Reading an antibody interface on an RCK C-terminal domain

The starting design is an antibody Fv set against an RCK C-terminal domain-containing protein from an Actinomycetes bacterium.

Target: MAVTLLSPTAGGILEDLIDPSKGLEVVERPVRDDEIGTAPTALTEHGNLVLSIKRDGLNHRFDSLDITLLERGDTLVVIRHRPEGTS

Starting design: VH: EVQLVESGGGLVQPGGSLRLSCAASGFTISSGYQHWVRQAPGKGLEWVSAIGKSDRSIYYADSVKGRFTISRDNSKNTLYLQMNSLRAEDTAVYYCARNIKSEHVPRHALDVWGQGTLVTVSS VL: DIQMTQSPSSLSASVGDRVTITCQASQDVLLLLNWYQQKPGKAPKLLIYDASKLQTGVPSRFSGSGSGTDFTFTISSLQPEDIATYYCQQAARLPWTFGQGTKVEIK

Computed backbone of the complex, before any changes:
Amino acid sequence: MAVTLLSPTAGGILEDLIDPSKGLEVVERPVRDDEIGTAPTALTEHGNLVLSIKRDGLNHRFDSLDITLLERGDTLVVIRHRPEGTS
Amino acid sequence: EVQLVESGGGLVQPGGSLRLSCAASGFTISSGYQHWVRQAPGKGLEWVSAIGKSDRSIYYADSVKGRFTISRDNSKNTLYLQMNSLRAEDTAVYYCARNIKSEHVPRHALDVWGQGTLVTVSS
Amino acid sequence: DIQMTQSPSSLSASVGDRVTITCQASQDVLLLLNWYQQKPGKAPKLLIYDASKLQTGVPSRFSGSGSGTDFTFTISSLQPEDIATYYCQQAARLPWTFGQGTKVEIK
């Protein structure tokens, strides 16, 4: 499921993403083996909201027509729930 | 006009080998994902294999891993499926189909199919 | 693997009837669900992609709806040329998987 940023509500969601006390984080990480062959939007079933994919040195937004399926060697930028710990 | 034309099907004994070809016209075969899908007589459709832009973009159904090899020759604009160690359950019509990305063509669907080529594995 | 279950396996209807076919996925596939038509002896033809979007050149009597795990395909007014087998297919994750098919006949 894609996140849509449209309004004052969208501004609040953006602030939550930046605020470390809100339990969300943005992480850049390599694609996992069990994610290969999956459409980027379908990763929401794994607790990851994909914002972008880096492939061959180029960044592609999650809605890019250039990315059909996740491939070996991709780097993902995802929103996920921050692991419990510091605030 | 976009077309895919399969060839190379035939009768082969179990344990034998066969190479299928899929000649593409009206588009560049390396521009997206190309697929093989098969249909046993009187049965439904089964996805077999896909190849994207690079060697890291090659995928197989578990039922054919280790026996089938997908490849393509960009200079001939042709997709191939090398089938080894054939079994009776591999008997099917084999279709090639394209999955190409663009603003006006669905990137998560098989929008153009060939007419298929029949592979029969029988003693 | 994601399993796709279609219902019914076959149906018979009159010209002009509304026909409805359902498809259920074993896991959430969001909107990544396609519908294909296959006439006897022919290759499948894409009709609907992304659950509800009509492929270019496909008559408007064909439609699709749904999201997640439950999807519906509808022919609003069945025509003689619509005799075929219809397949749903998920595109969320490889291996891409198809429903078992629904054969539509004219009575």
């Amino acid at each position: 499921m894609a996140v849509t940023l449209l309004s004052p509500t969208a501004g609040g969601i953006l602030e939550d993403l930046i605020d470390p006390s809100k339990g969300l984080e943005v992480v850049e990480r390599p694609v996992r083996d069990d994610e290969i062959g999956t459409a980027p939007t379908a990763l929401t079933e794994h607790g990851n909201l994909v914002l972008s994919i880096k492939r061959d040195g180029l960044n592609h937004r999650f809605d890019s027509l250039d990315i059909t399926l996740l491939e070996r060697g991709d780097t993902l930028v995802v929103i996920r729930h921050r692991p419990e710990g510091t605030s | 006009e976009v077309q895919l034309v399969e060839s190379g099907g035939g009768l082969v004994q179990p344990g034998g080998s066969l190479r299928l070809s899929c000649a593409a016209s009206g588009f560049t075969i390396s521009s997206g994902y190309q697929h093989w899908v098969r249909q046993a007589p009187g049965k439904g459709l089964e996805w077999v294999s896909a190849i994207g832009k690079s060697d890291r973009s090659i995928y197989y159904a578990d039922s054919v891993k280790g026996r089938f090899t997908i490849s393509r020759d960009n200079s001939k604009n042709t997709l191939y499926l090398q089938m080894n160690s054939l079994r009776a359950e591999d008997t099917a019509v084999y279709y090639c189909a394209r999955n190409i990305k663009s603003e006006h063509v669905p990137r998560h669907a098989l929008d153009v199919w060939g007419q298929g080529t029949l592979v029969t594995v029988s003693s | 693997d994601i399993q796709m279950t279609q219902s019914p396996s076959s149906l018979s209807a009159s010209v002009g009837d509304r026909v409805t076919i359902t498809c259920q996925a074993s896991q959430d596939v969001l909107l990544l669900l396609n519908w294909y038509q296959q006439k006897p002896g022919k290759a499948p033809k894409l009709l609907i992609y992304d659950a509800s979007k009509l492929q270019t050149g496909v008559p408007s009597r064909f439609s699709g709806s749904g999201s997640g795990t439950d999807f519906t395909f509808t022919i609003s007014s069945l025509q003689p040329e619509d005799i075929a087998t219809y397949y749903c297919q998920q595109a969320a994750r490889l291996p891409w998987t198809f429903g078992q098919g629904t054969k539509v006949e004219i009575k």

Heavy- and light-chain residues carry the prefixes H: and L:, numbered sequentially along each chain rather than by an antibody scheme; unprefixed residues belong to the target. The heavy chain lies mainly along the loop from S64 to E71, also reaching I36 and D56. The light chain meets G37 to T41, partly through backbone hydrogen bonds. All structures and effects described here are computed predictions, judged at the interface, and none is measured.

1. The first round combines H:Y33H/H:K101F/L:A92L. H:Y33 rests against T68 and L69 and hydrogen-bonds to E71, H:K101 touches L65 and D66, and L:A92 pairs backbones with A39. The set is predicted to weaken binding. No reliable placement emerges, so the cause cannot be traced to one substitution.

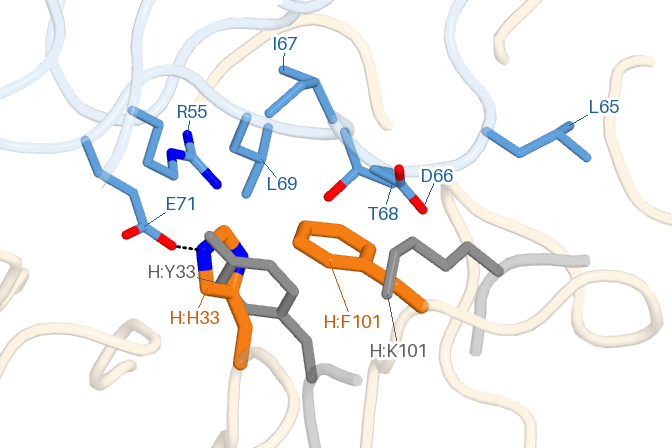
H:K101F and H:Y33H near target L65, D66, T68, L69 and E71, with old side chains gray, new ones orange and target residues blue. Dashes in these pictures mark polar contacts in a single prediction; only those that persist from model to model count as bonds in the text.

2. Next comes H:R56F/L:A91V/L:L94Y. H:R56 forms a salt bridge with D56, L:A91 grazes A39, and L:L94 bonds to the G37 backbone while contacting L69. The predicted loss is large, and the complex is left uncertain. Phenylalanine cannot pair with an acid and tyrosine may crowd G37, but both explanations are conjecture.

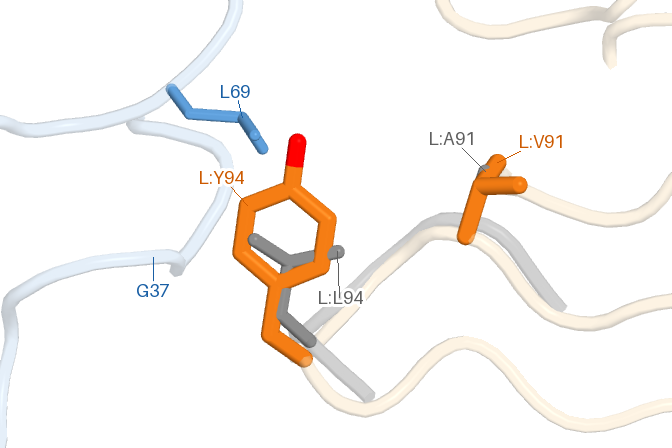
L:L94Y and L:A91V, laid onto the earlier pose, with target G37 and L69.

3. H:Y33G/H:N99S/L:R93Q replaces the tyrosine at T68, L69 and E71, an asparagine skimming T68, and an arginine hydrogen-bonded to T38. The calculation strongly disfavors it and yields no trustworthy pose. Glycine removes the whole ring, a plausible cost, though not one tested alone.

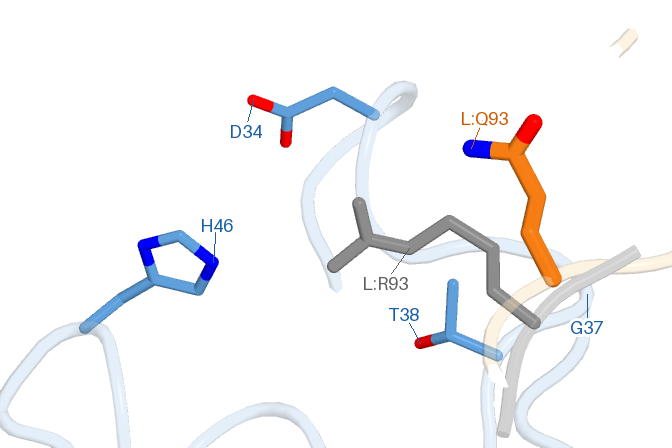
L:R93Q near target D34, G37 and T38.

4. In H:Y59F/H:N99I/H:E103D, the tyrosine lies against I36, while the other two residues only brush T68 and L65. The result is predicted to be neutral. H:F59 covers I36 and G37, and H:P106 gains L65, but H:K101 loses its contacts and H:R107 its bond to S64. These shifts may cancel. The starting design remains the working design.

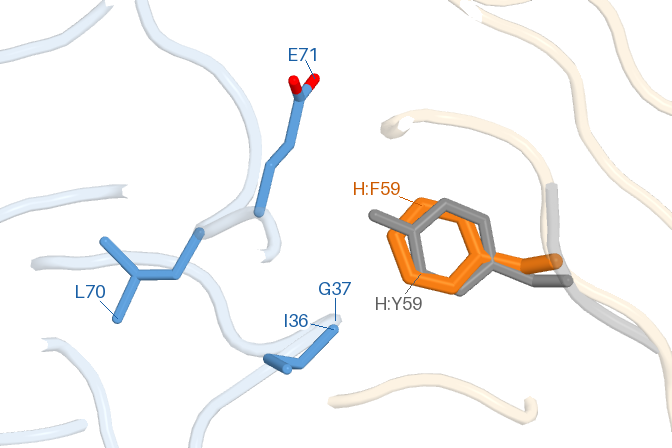
H:Y59F near target I36, G37, L70 and E71.

5. H:R107Y/L:A92S alters two residues that bond to target backbone: the arginine at S64 and I67, the alanine at A39. The pair is predicted to be very damaging, with no dependable pose. Tyrosine cannot reproduce arginine's spread of hydrogen-bond donors, which may matter in this design.

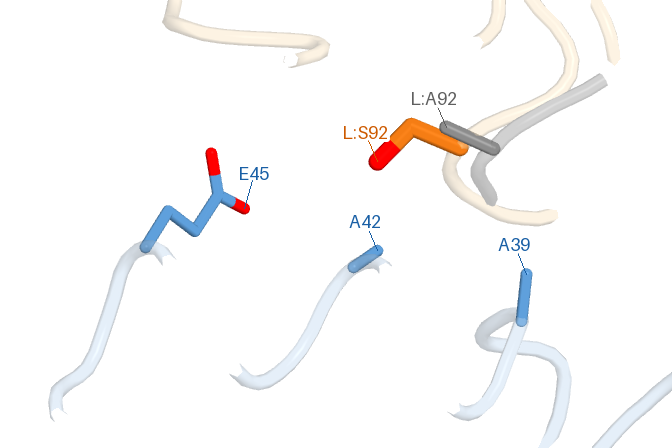
L:A92S near target A39, A42 and E45.

6. H:V105W/H:H108N acts within CDR-H3, where the valine has no stable target contact and the histidine leans on T68. It is predicted to strengthen binding and becomes the working design. H:W105 reaches T41, F62 and D63, and H:N108 hydrogen-bonds to both the backbone and side chain of T68. Elsewhere H:K53 pairs with D66 and H:Y59 bonds to the L70 backbone, while H:K101 lets go. A broad ring covering new surface and a compact amide matching threonine could both contribute.

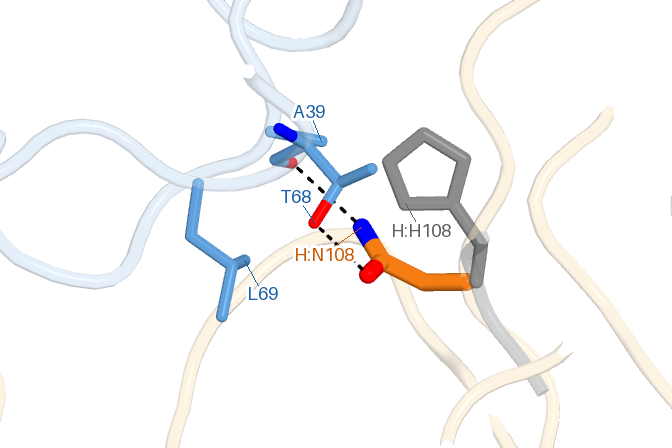
H:H108N near target A39, T68 and L69.

7. H:R56K/H:S102P/L:L30I changes the partner of D56, a serine grazing L65, and a leucine now against A42. The set is predicted to be tolerated, without gain, and is not kept. H:K56 loses the salt bridge, H:P102 takes over L65 from H:P106, and L:I30 retains A42. The D56 bridge seems dispensable here, unless the other changes compensate.

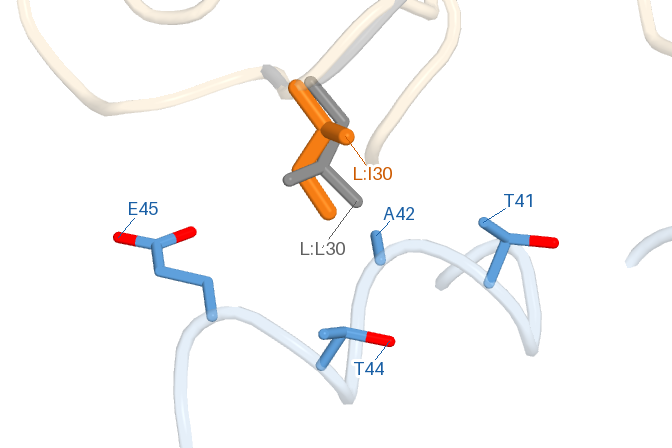
L:L30I near target T41, A42 and E45.

8. H:S57Y/H:S102G replaces a serine hydrogen-bonded to E71 and another at the edge of L65. A large predicted loss follows, and the binder cannot be placed with confidence. Tyrosine may be too long to bond where serine does, or glycine may loosen CDR-H3.

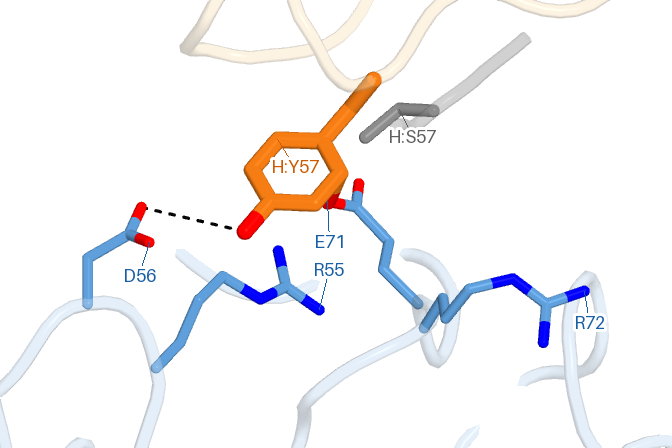
H:S57Y near target R55, D56, E71 and R72.

9. H:N99P/H:W105V exchanges the asparagine skimming T68 and the tryptophan spanning T41, F62 and D63. The outcome is predicted to be strongly deleterious. Neither new residue holds the target, and H:Y59 and H:P106 lose contacts too. This fits a role for the tryptophan, although proline could also distort the base of the loop.

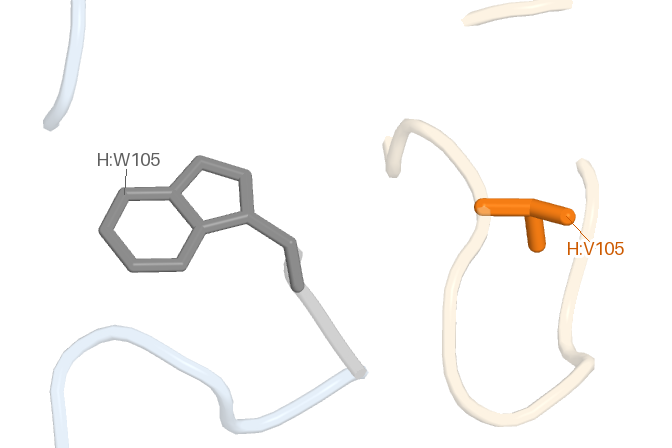
H:W105V, with the old binder laid onto the new pose and no target residue close enough to draw.

10. H:K53H/L:A92V changes the lysine paired with D66 and the alanine bonded to A39. Predicted binding is essentially unchanged, so the working design stands. H:H53 gives up the salt bridge. L:V92 keeps the backbone bond, which needs no particular side chain, and takes over A42 from L:L32, perhaps offsetting that loss.

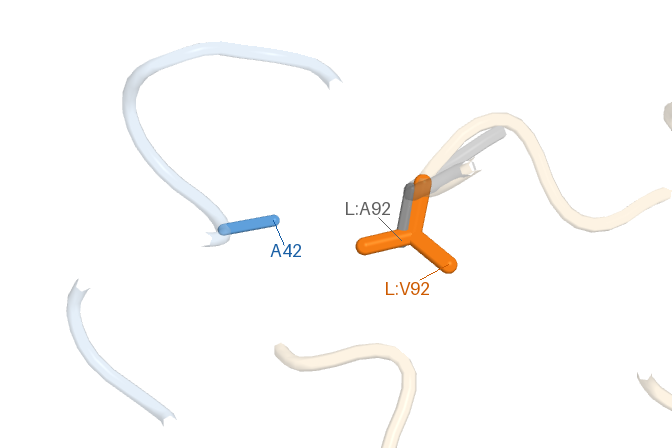
L:A92V beside target A42.

11. H:K53R/H:R107T/L:R93K revisits the D66 partner and two arginines that now make only glancing contact, H:R107 with T68 and L:R93 with D34, G37 and T38. The combination is predicted to be advantageous and is carried forward. H:R53 keeps the bridge and also lies against D66, L:K93 bonds to the D34 backbone and rests on T38, and H:T107 stays marginal. Better-seated basic side chains are a likely explanation.

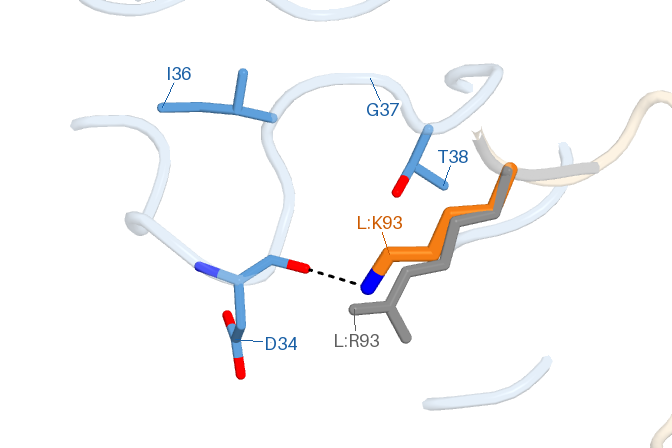
L:R93K near target D34, I36, G37 and T38.

12. In H:Y59F/L:D28P, the tyrosine contacts I36, G37 and L69 and bonds to the L70 backbone, while the aspartate sits against E45. A predicted gain makes this the working design. H:F59 keeps only I36 and G37, and L:P28 stays at E45. Nearby, L:L30 reaches E45, L:W96 meets L69, and H:Y33 regains its bond to E71. Removing an acid beside glutamate may relieve repulsion; H:Y59F appeared in the neutral round 4, though in different company.

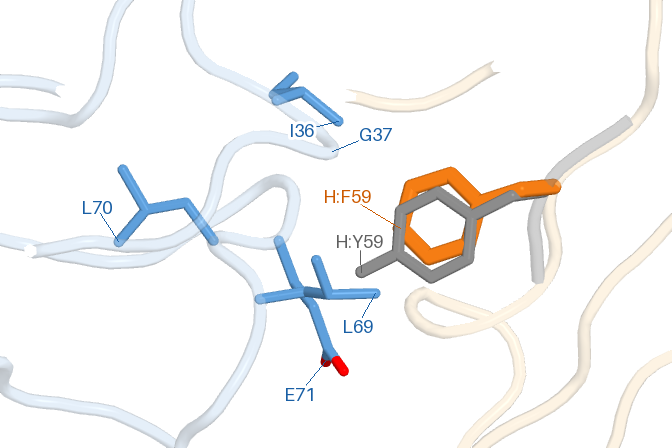
H:Y59F near target I36, G37, L69, L70 and E71.

13. H:P106F/L:W96Y replaces the proline nestled against D63, S64 and L65 and the tryptophan on L69. It is predicted to weaken binding sharply. H:F106 contacts T41 instead, L:Y96 scarcely reaches L69, and H:N108 loses much of its hold on T68 and L69. Proline may have been keeping CDR-H3 in shape.

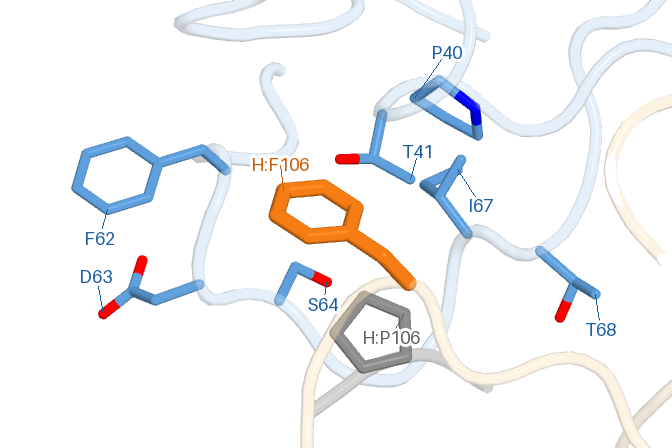
H:P106F near target P40, T41, F62, D63 and S64.

14. H:S54Q/H:P106Y/L:P28A changes a serine barely reaching E71, the same heavy-chain proline, and the proline at E45. The calculation disfavors it. H:Q54 only grazes D56 and L:A28 keeps E45, while H:Y106 turns to P40, T41 and F62. Both aromatics tried here abandon D63 to L65, suggesting that their new contacts are a poor trade.

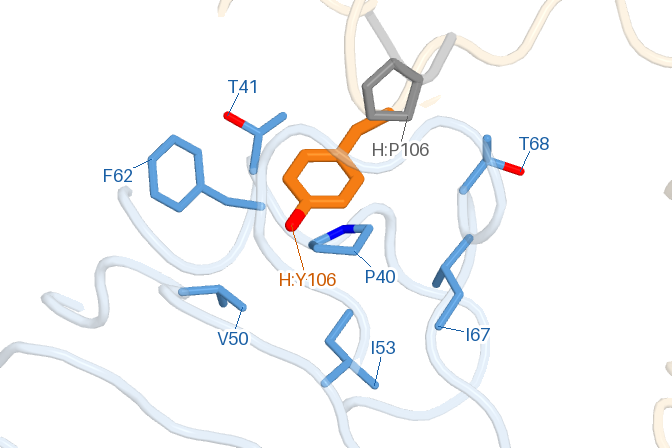
H:P106Y near target P40, T41 and F62.

15. H:F59Y/H:N108H restores two starting residues, replacing the phenylalanine on I36 and G37 and the asparagine bonded to T68. The pair is predicted to be highly damaging. H:Y59 recovers its bond to L70, but H:H108 keeps only the backbone bond to T68, and contacts with S64, L65 and L69 are lost. The larger histidine may unsettle the loop, though the tyrosine could share the cost.

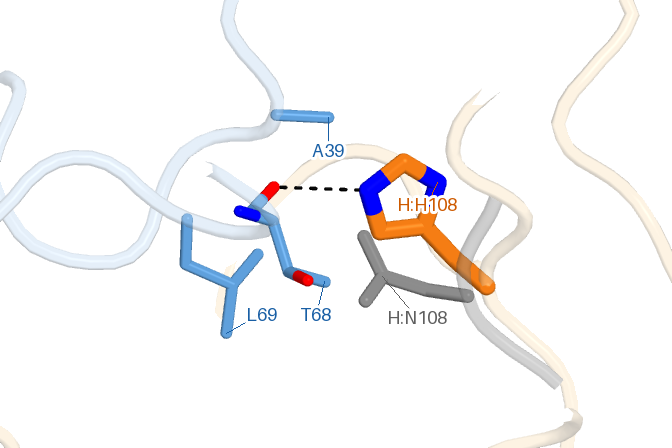
H:N108H near target A39, T68 and L69.

The best design comes from round 12 and carries H:K53R/H:Y59F/H:V105W/H:R107T/H:H108N/L:D28P/L:R93K. Its modelled interface is confident, and it is predicted to bind far better than the start.

Final design: VH: EVQLVESGGGLVQPGGSLRLSCAASGFTISSGYQHWVRQAPGKGLEWVSAIGRSDRSIFYADSVKGRFTISRDNSKNTLYLQMNSLRAEDTAVYYCARNIKSEHWPTNALDVWGQGTLVTVSS VL: DIQMTQSPSSLSASVGDRVTITCQASQPVLLLLNWYQQKPGKAPKLLIYDASKLQTGVPSRFSGSGSGTDFTFTISSLQPEDIATYYCQQAAKLPWTFGQGTKVEIK

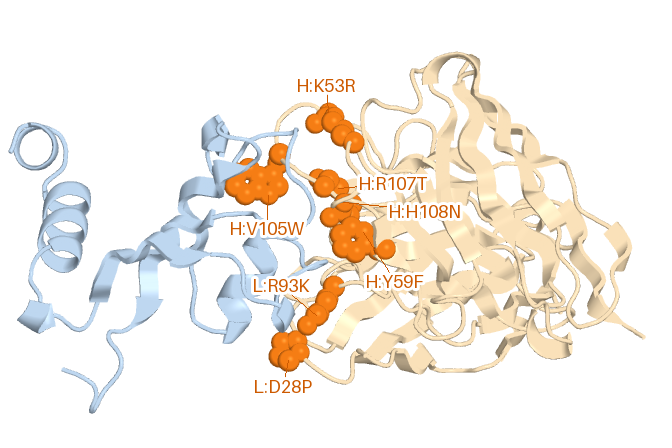
The final complex, with the target pale blue, the binder pale orange and side chains that differ from the start as orange spheres.

Because substitutions came in groups, individual preferences remain inferences. Along the target's F62 to E71 loop, the predictions favor a large aromatic at H:105, proline at H:106 and a small amide at H:108 facing T68. They retain H:Y33 and H:S57 as donors to E71, with L:L94 and L:W96 covering L69. Arginines at H:53 and H:56 complement D66 and D56, although either bridge can be lost in a neutral combination.

From D34 to E45, the predictions favor phenylalanine at H:59, lysine at L:93, intact backbone bonds from L:92 and L:94, and an uncharged residue at L:28. They argue against aromatics at H:106, bulk at H:57, and giving up H:Y33, H:W105 or H:N108.